The target is a co-chaperone DjlA N-terminal domain-containing protein from Hyalangium.

Target sequence: MTDSPGLESRFYIEVLKLLLQVITSDDQIAPEELTHFSTVARRWNVPASEADVLMERLKQGQPLPAPDMGLLRSRPQDVMEAARTLVGVDQRIDAEELNMLVQIRELLGI

Starting binder: PPTEEERKEIEERIERIKKRREKNLKWHIKQKKKEIKSEESKKKAIEEIIEFIKLELSLYLMKKKELLKKLQ

Predicted structure:
Amino acid sequence: MTDSPGLESRFYIEVLKLLLQVITSDDQIAPEELTHFSTVARRWNVPASEADVLMERLKQGQPLPAPDMGLLRSRPQDVMEAARTLVGVDQRIDAEELNMLVQIRELLGI
Amino acid sequence: PPTEEERKEIEERIERIKKRREKNLKWHIKQKKKEIKSEESKKKAIEEIIEFIKLELSLYLMKKKELLKKLQ
């Protein structure tokens, strides 16, 4: 169990701030989606306290804190790998998932 | 070509995205106003608001463009 954020954990907190807005920008979030996001955040060693804040705001329909776009743009391939994990592409990508990945690439400038 | 029902659903989704981006922007501006306590904090807050506006606009325009493709 990680008790403080390291450089990697801090990066993935900013990843969550961006990607959750891209993935959930349409409408309400199903409970199973929140469970999935929490599971992925744990896998990334994001502290539960940080992940819970983001998930609660999503659940309440409230804005997320602004992501550090400079940090995210400094590691674009790592952001894209994280995006594939969070979107849930594990076997076959559908058109909606592909469009989300394209949107993320454009936000990163790649 | 999309049905009337499909067109209406896409237009409603675009409106919901617009409202969410507006809500996010208003919230961030309000939070940054609370942080202003000096001229230096004011400059930093303004710079951060500009970056957030760019992000929110990009999210809105990209999602709107993608949904409009479904209308052909």

All structures and binding outcomes here are predicted by computer, not measured.

What do the binder swaps R21E and F52Q, in helices 1 and 2 respectively, do to the starting design, our first incumbent?

Prediction: The candidate is a far poorer predicted binder, with no reliable bound structure. In the incumbent, R21 only grazes target Q21, while F52 rests on target A66. Reversing a charge or replacing an aromatic ring with a polar amide could each be responsible.

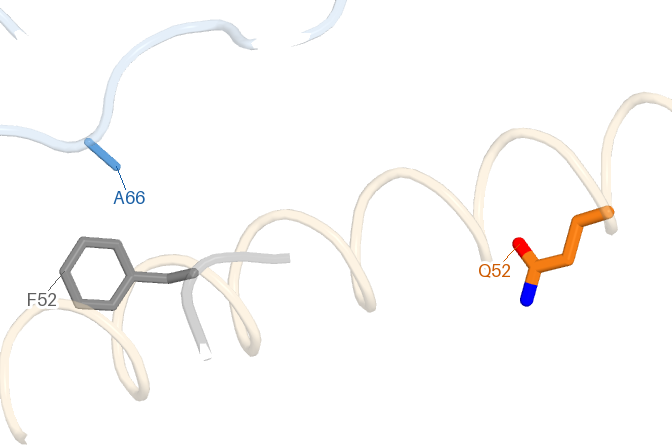
F52Q beside target A66, overlaid on the incumbent's pose, with the old side chain gray, the new one orange and target residues blue. These views use one predicted model apiece and draw its polar contacts as dashes; a bond that most other predictions lack is treated as absent in the text.

How does the binder fare with W27V in helix 1 and M62H in helix 2?

Prediction: Predicted binding is greatly reduced, and the model cannot place the binder with confidence. W27 had covered target R57 and P63, and M62 had lain against target Q103, E106 and L107. Valine has much less reach than tryptophan, and histidine is stiffer and more polar than methionine, so either patch may suffer.

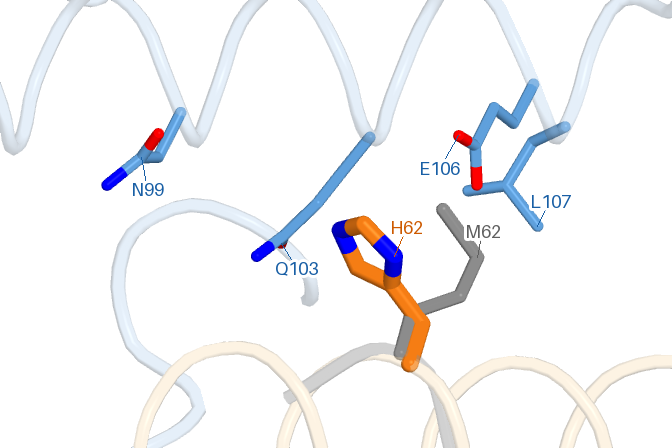
M62H overlaid on the incumbent's pose, with target N99, Q103, E106 and L107.

What follows from R13Q and R21H, both in helix 1?

Prediction: The pair is predicted to weaken binding. R13's salt bridge to target D26 dwindles to a glancing touch, and H21 brushes target S25 instead of Q21. Binder E56 gains a hydrogen bond to target Q21, but binder R16, N24 and K63 lose polar links. Removing positive charge near an acidic loop is a plausible cause.

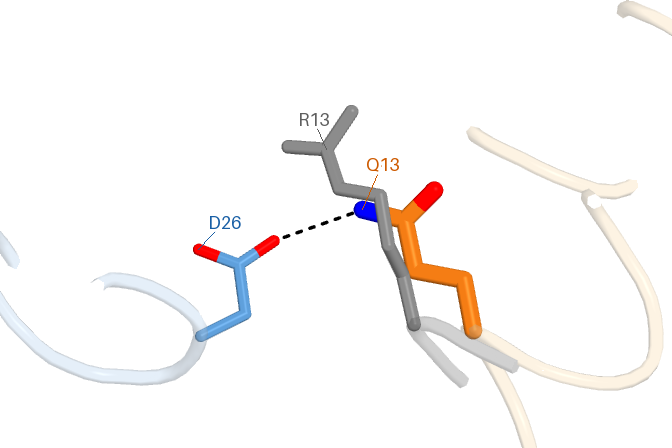
R13Q with target D26.

Does T3S, in the binder's N-terminal loop, matter?

Prediction: Predicted binding is essentially unchanged, and the incumbent stays. Neither side chain holds a contact with the target. Elsewhere, binder R13 gains a salt bridge to target E96 and binder K63 loses its hydrogen bond to the backbone of target V22.

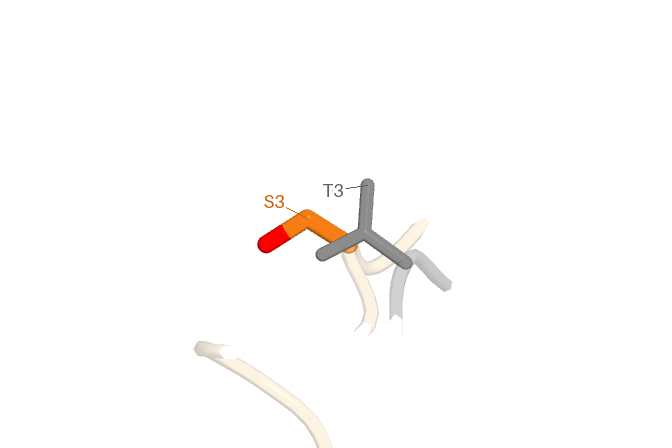
T3S, with no target residue near enough to draw.

What happens when R16K in helix 1 is combined with K63L in helix 2?

Prediction: The candidate is predicted to bind more weakly, and its placement is uncertain. R16 had formed a salt bridge with target D27, and K63 a hydrogen bond to the backbone of target V22. Lysine preserves the charge at 16, but leucine's side chain cannot donate a hydrogen bond.

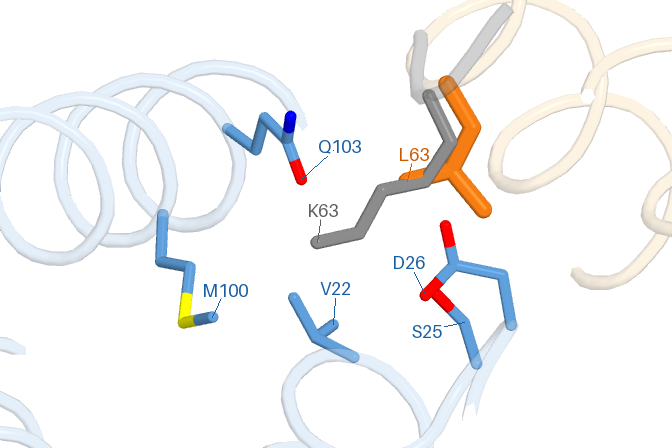
K63L with target V22, S25, D26, M100 and Q103.

And if K63L is paired with E56R, also in helix 2?

Prediction: This combination is predicted to be deleterious, again without a dependable pose. E56 had only skimmed target Q21, so its reversal removes little direct contact, though the new charge could matter.

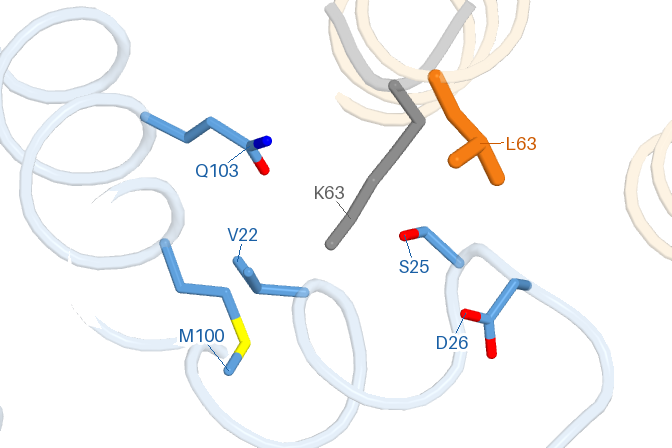
K63L in the E56R candidate, with target V22, S25, D26, M100 and Q103.

What about K63L with R16S?

Prediction: Predicted binding is reduced, and no trustworthy complex emerges. Serine lacks the charge and reach that let R16 pair with target D27. The shared K63L is the simplest suspect in these candidates, though it is never tested alone. Since the T3S candidate tolerates losing the bond to target V22, lysine's charge may count for more than that bond.

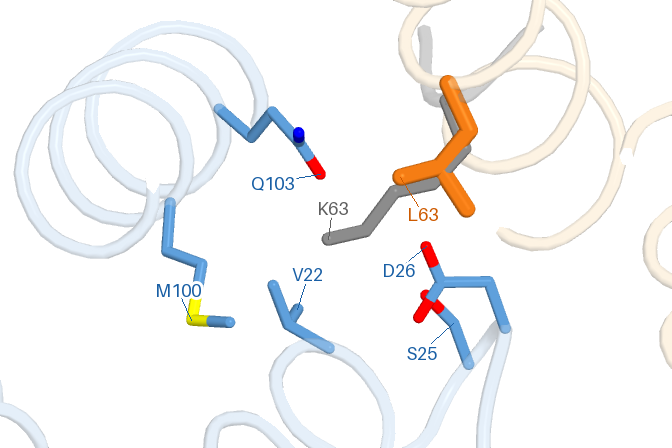
K63L in the R16S candidate, with target V22, S25, D26, M100 and Q103.

How do L55F and E66Y, both in helix 2, compare with the incumbent?

Prediction: Predicted binding is improved, and both swaps enter the new incumbent. Where L55 packed only on target P67, F55 also reaches target L18, Q21 and M69, suggesting that the larger ring fills a mostly nonpolar site. Y66 stays against target N99 but gives up glutamate's hydrogen bond. It also removes a negative charge near target E96, which binder R13 now pairs with. Either swap may contribute.

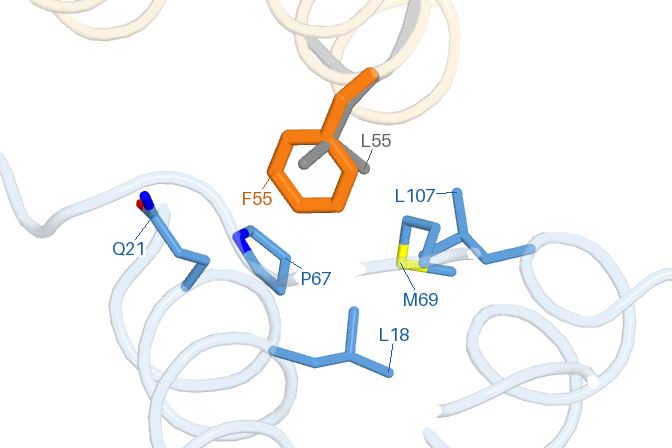
L55F with target L18, Q21, P67, M69 and L107.

What is the effect of E22M in helix 1?

Prediction: It is predicted to be neutral and is not kept. Neither glutamate nor methionine engages the target steadily, and a restored hydrogen bond from binder N24 to target Q21 brings no evident benefit.

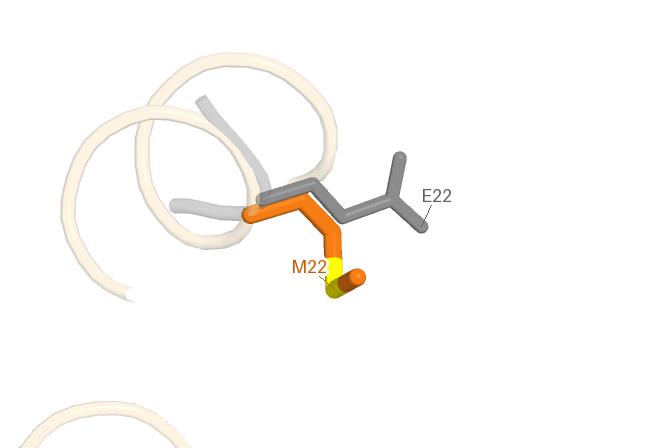
E22M, with no target residue within drawing range.

Where do E56A and M62K, in helix 2, leave the binder?

Prediction: They are predicted to weaken binding severely, leaving no convincing bound arrangement. E56 hardly meets target Q21, whereas M62 nestles against target Q103, E106 and L107. Both candidates that put a polar residue at 62 fare very poorly, which suggests a need for nonpolar packing, although each carries another swap.

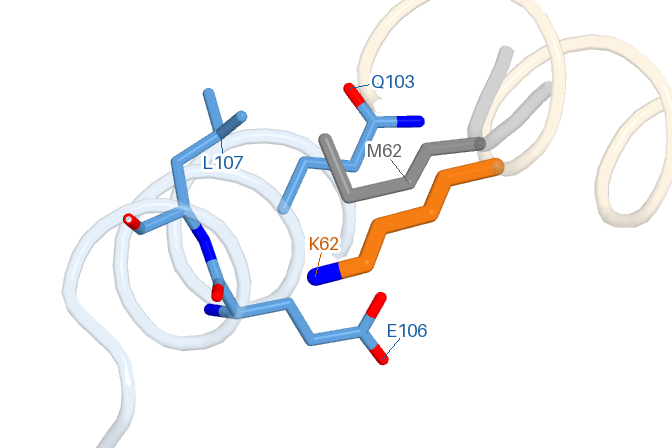
M62K overlaid on the incumbent's pose, with target Q103, E106 and L107.

What comes of F52Y and K70S in helix 2?

Prediction: Predicted binding stays about level, so the incumbent remains. Tyrosine preserves the ring's contact with target A66, while S70 forfeits lysine's salt bridge to target E96. A new salt bridge from binder K65 to target E106 may compensate.

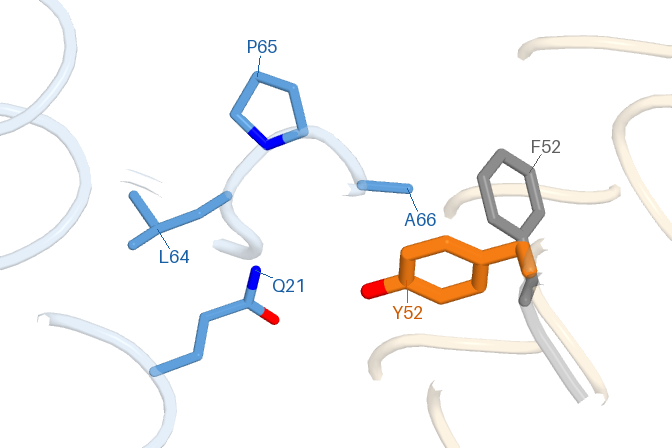
F52Y with target Q21, L64, P65 and A66.

How about F52L with S58V, in the same helix?

Prediction: The pair is predicted to be neutral and is set aside. L52 no longer holds target A66, but V58 packs against target L107, which serine only grazed. Loss and gain may cancel, or both may be minor.

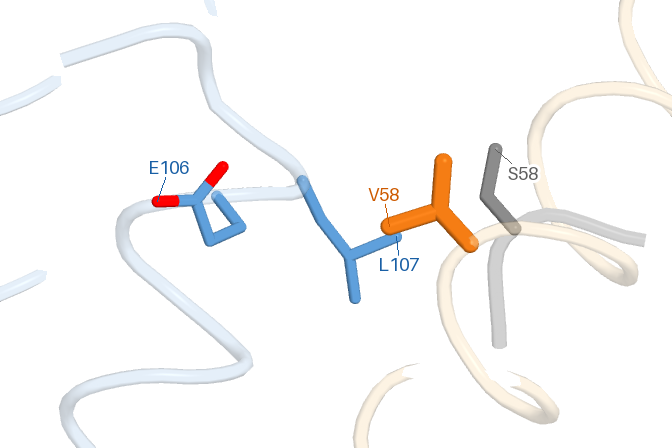
S58V with target E106 and L107.

What do E11M in helix 1 and S58K in helix 2 bring?

Prediction: The candidate is a better predicted binder and becomes the incumbent, carrying both swaps. Position 11 has no lasting target contact before or after. K58 stretches along target E106 and L107 and hydrogen-bonds to the E106 backbone, so its length and positive tip offer the likelier explanation. Binder R16 also gains a salt bridge to target D26.

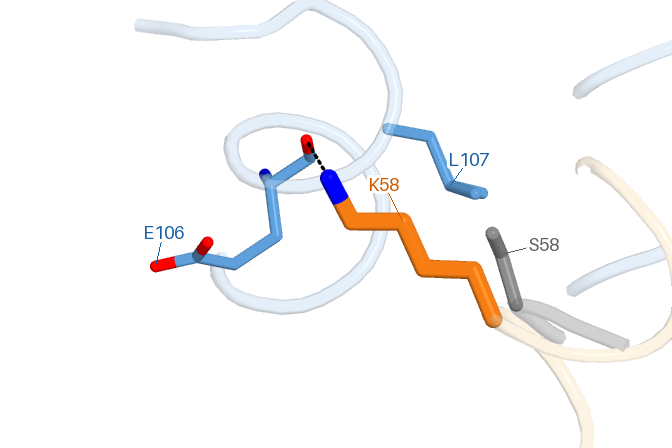
S58K with target E106 and L107.

What does H28F in helix 1 do on its own?

Prediction: It is predicted to strengthen binding and joins the incumbent. H28 hydrogen-bonded to the backbone of target L64 and packed on target P65 and A66. F28 retains only the A66 contact, but binder N24 takes over the backbone bond. A nonpolar ring may suit this spot once a neighbour satisfies the backbone.

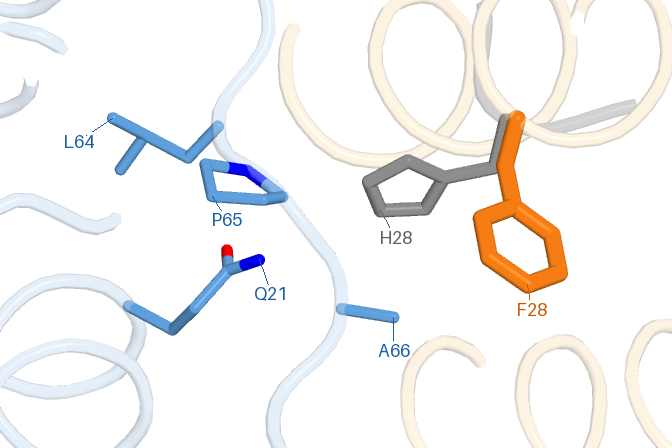
H28F with target Q21, L64, P65 and A66.

How does Y66H in helix 2 affect the design?

Prediction: Predicted binding is largely unchanged, and tyrosine stays. Y66 packs on target E96 and N99, whereas histidine hydrogen-bonds to both and still lies against N99. Binder R13 loses its salt bridge to target E96, perhaps offsetting the new bonds.

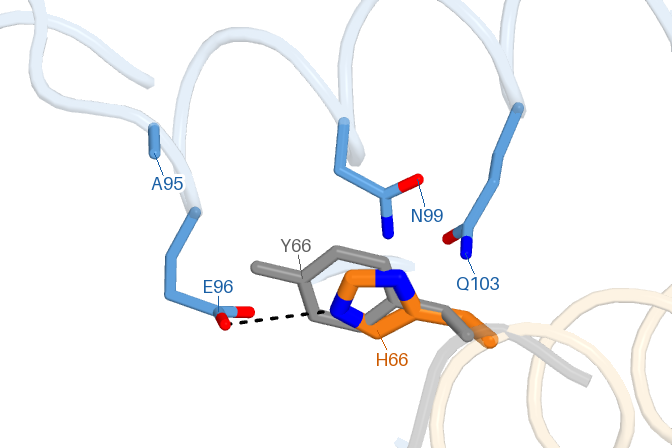
Y66H with target A95, E96, N99 and Q103.

What results from F52Y together with K58R in helix 2?

Prediction: The candidate is predicted to bind more weakly and is dropped. Y52 keeps target A66 and hydrogen-bonds to target Q21, while binder F55 loses its packing on that glutamine. R58 retains the backbone bond and adds a salt bridge to target E106, but comes close to the like charge of target R73. Since F52Y appeared earlier in a neutral pair, repulsion at 58 is a reasonable but unproven explanation.

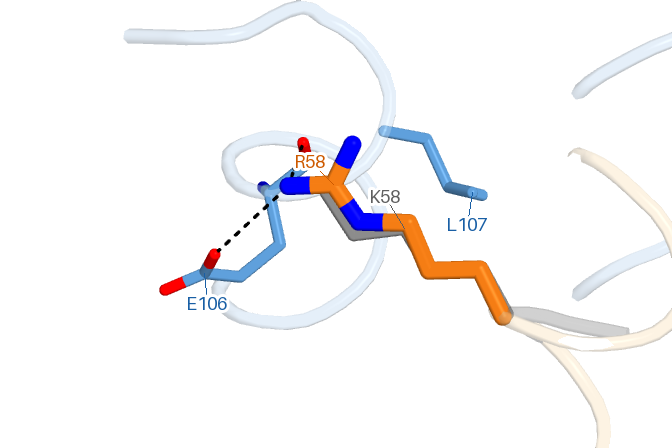
K58R with target E106 and L107.

The best design overall carries E11M, H28F, L55F, S58K and E66Y. It is a far better predicted binder than the start, with a confidently modelled interface.

Final binder: PPTEEERKEIMERIERIKKRREKNLKWFIKQKKKEIKSEESKKKAIEEIIEFIKFELKLYLMKKKYLLKKLQ

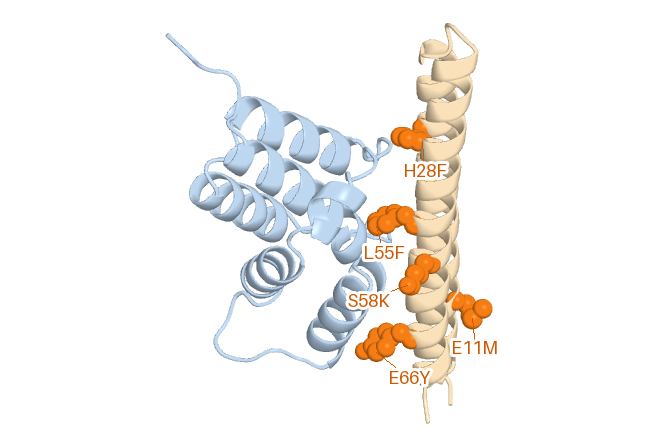
The final complex, with the target pale blue, the binder pale orange and side chains that differ from the start as orange spheres.

Along binder helix 1, the predictions favor positive side chains at 13, 16 and 20, facing target D26 and D27. Binder R21 and N24 supply hydrogen bonds around target Q21, while aromatic W27 and F28 cover the target loop from P63 to A66.

Along helix 2, they favor a large nonpolar ring at 55 against target L18, P67 and M69, and methionine at 62 against target Q103, E106 and L107. Lysine suits 58, beside target E106, and 63, beside the backbone of target V22. Tyrosine and histidine serve about equally at 66.

With the caution that these swaps were all tested in pairs, the predictions argue against polar residues at 62, leucine at 63, arginine at 58, a small side chain at 27, and removing positive charge at 13 or 21.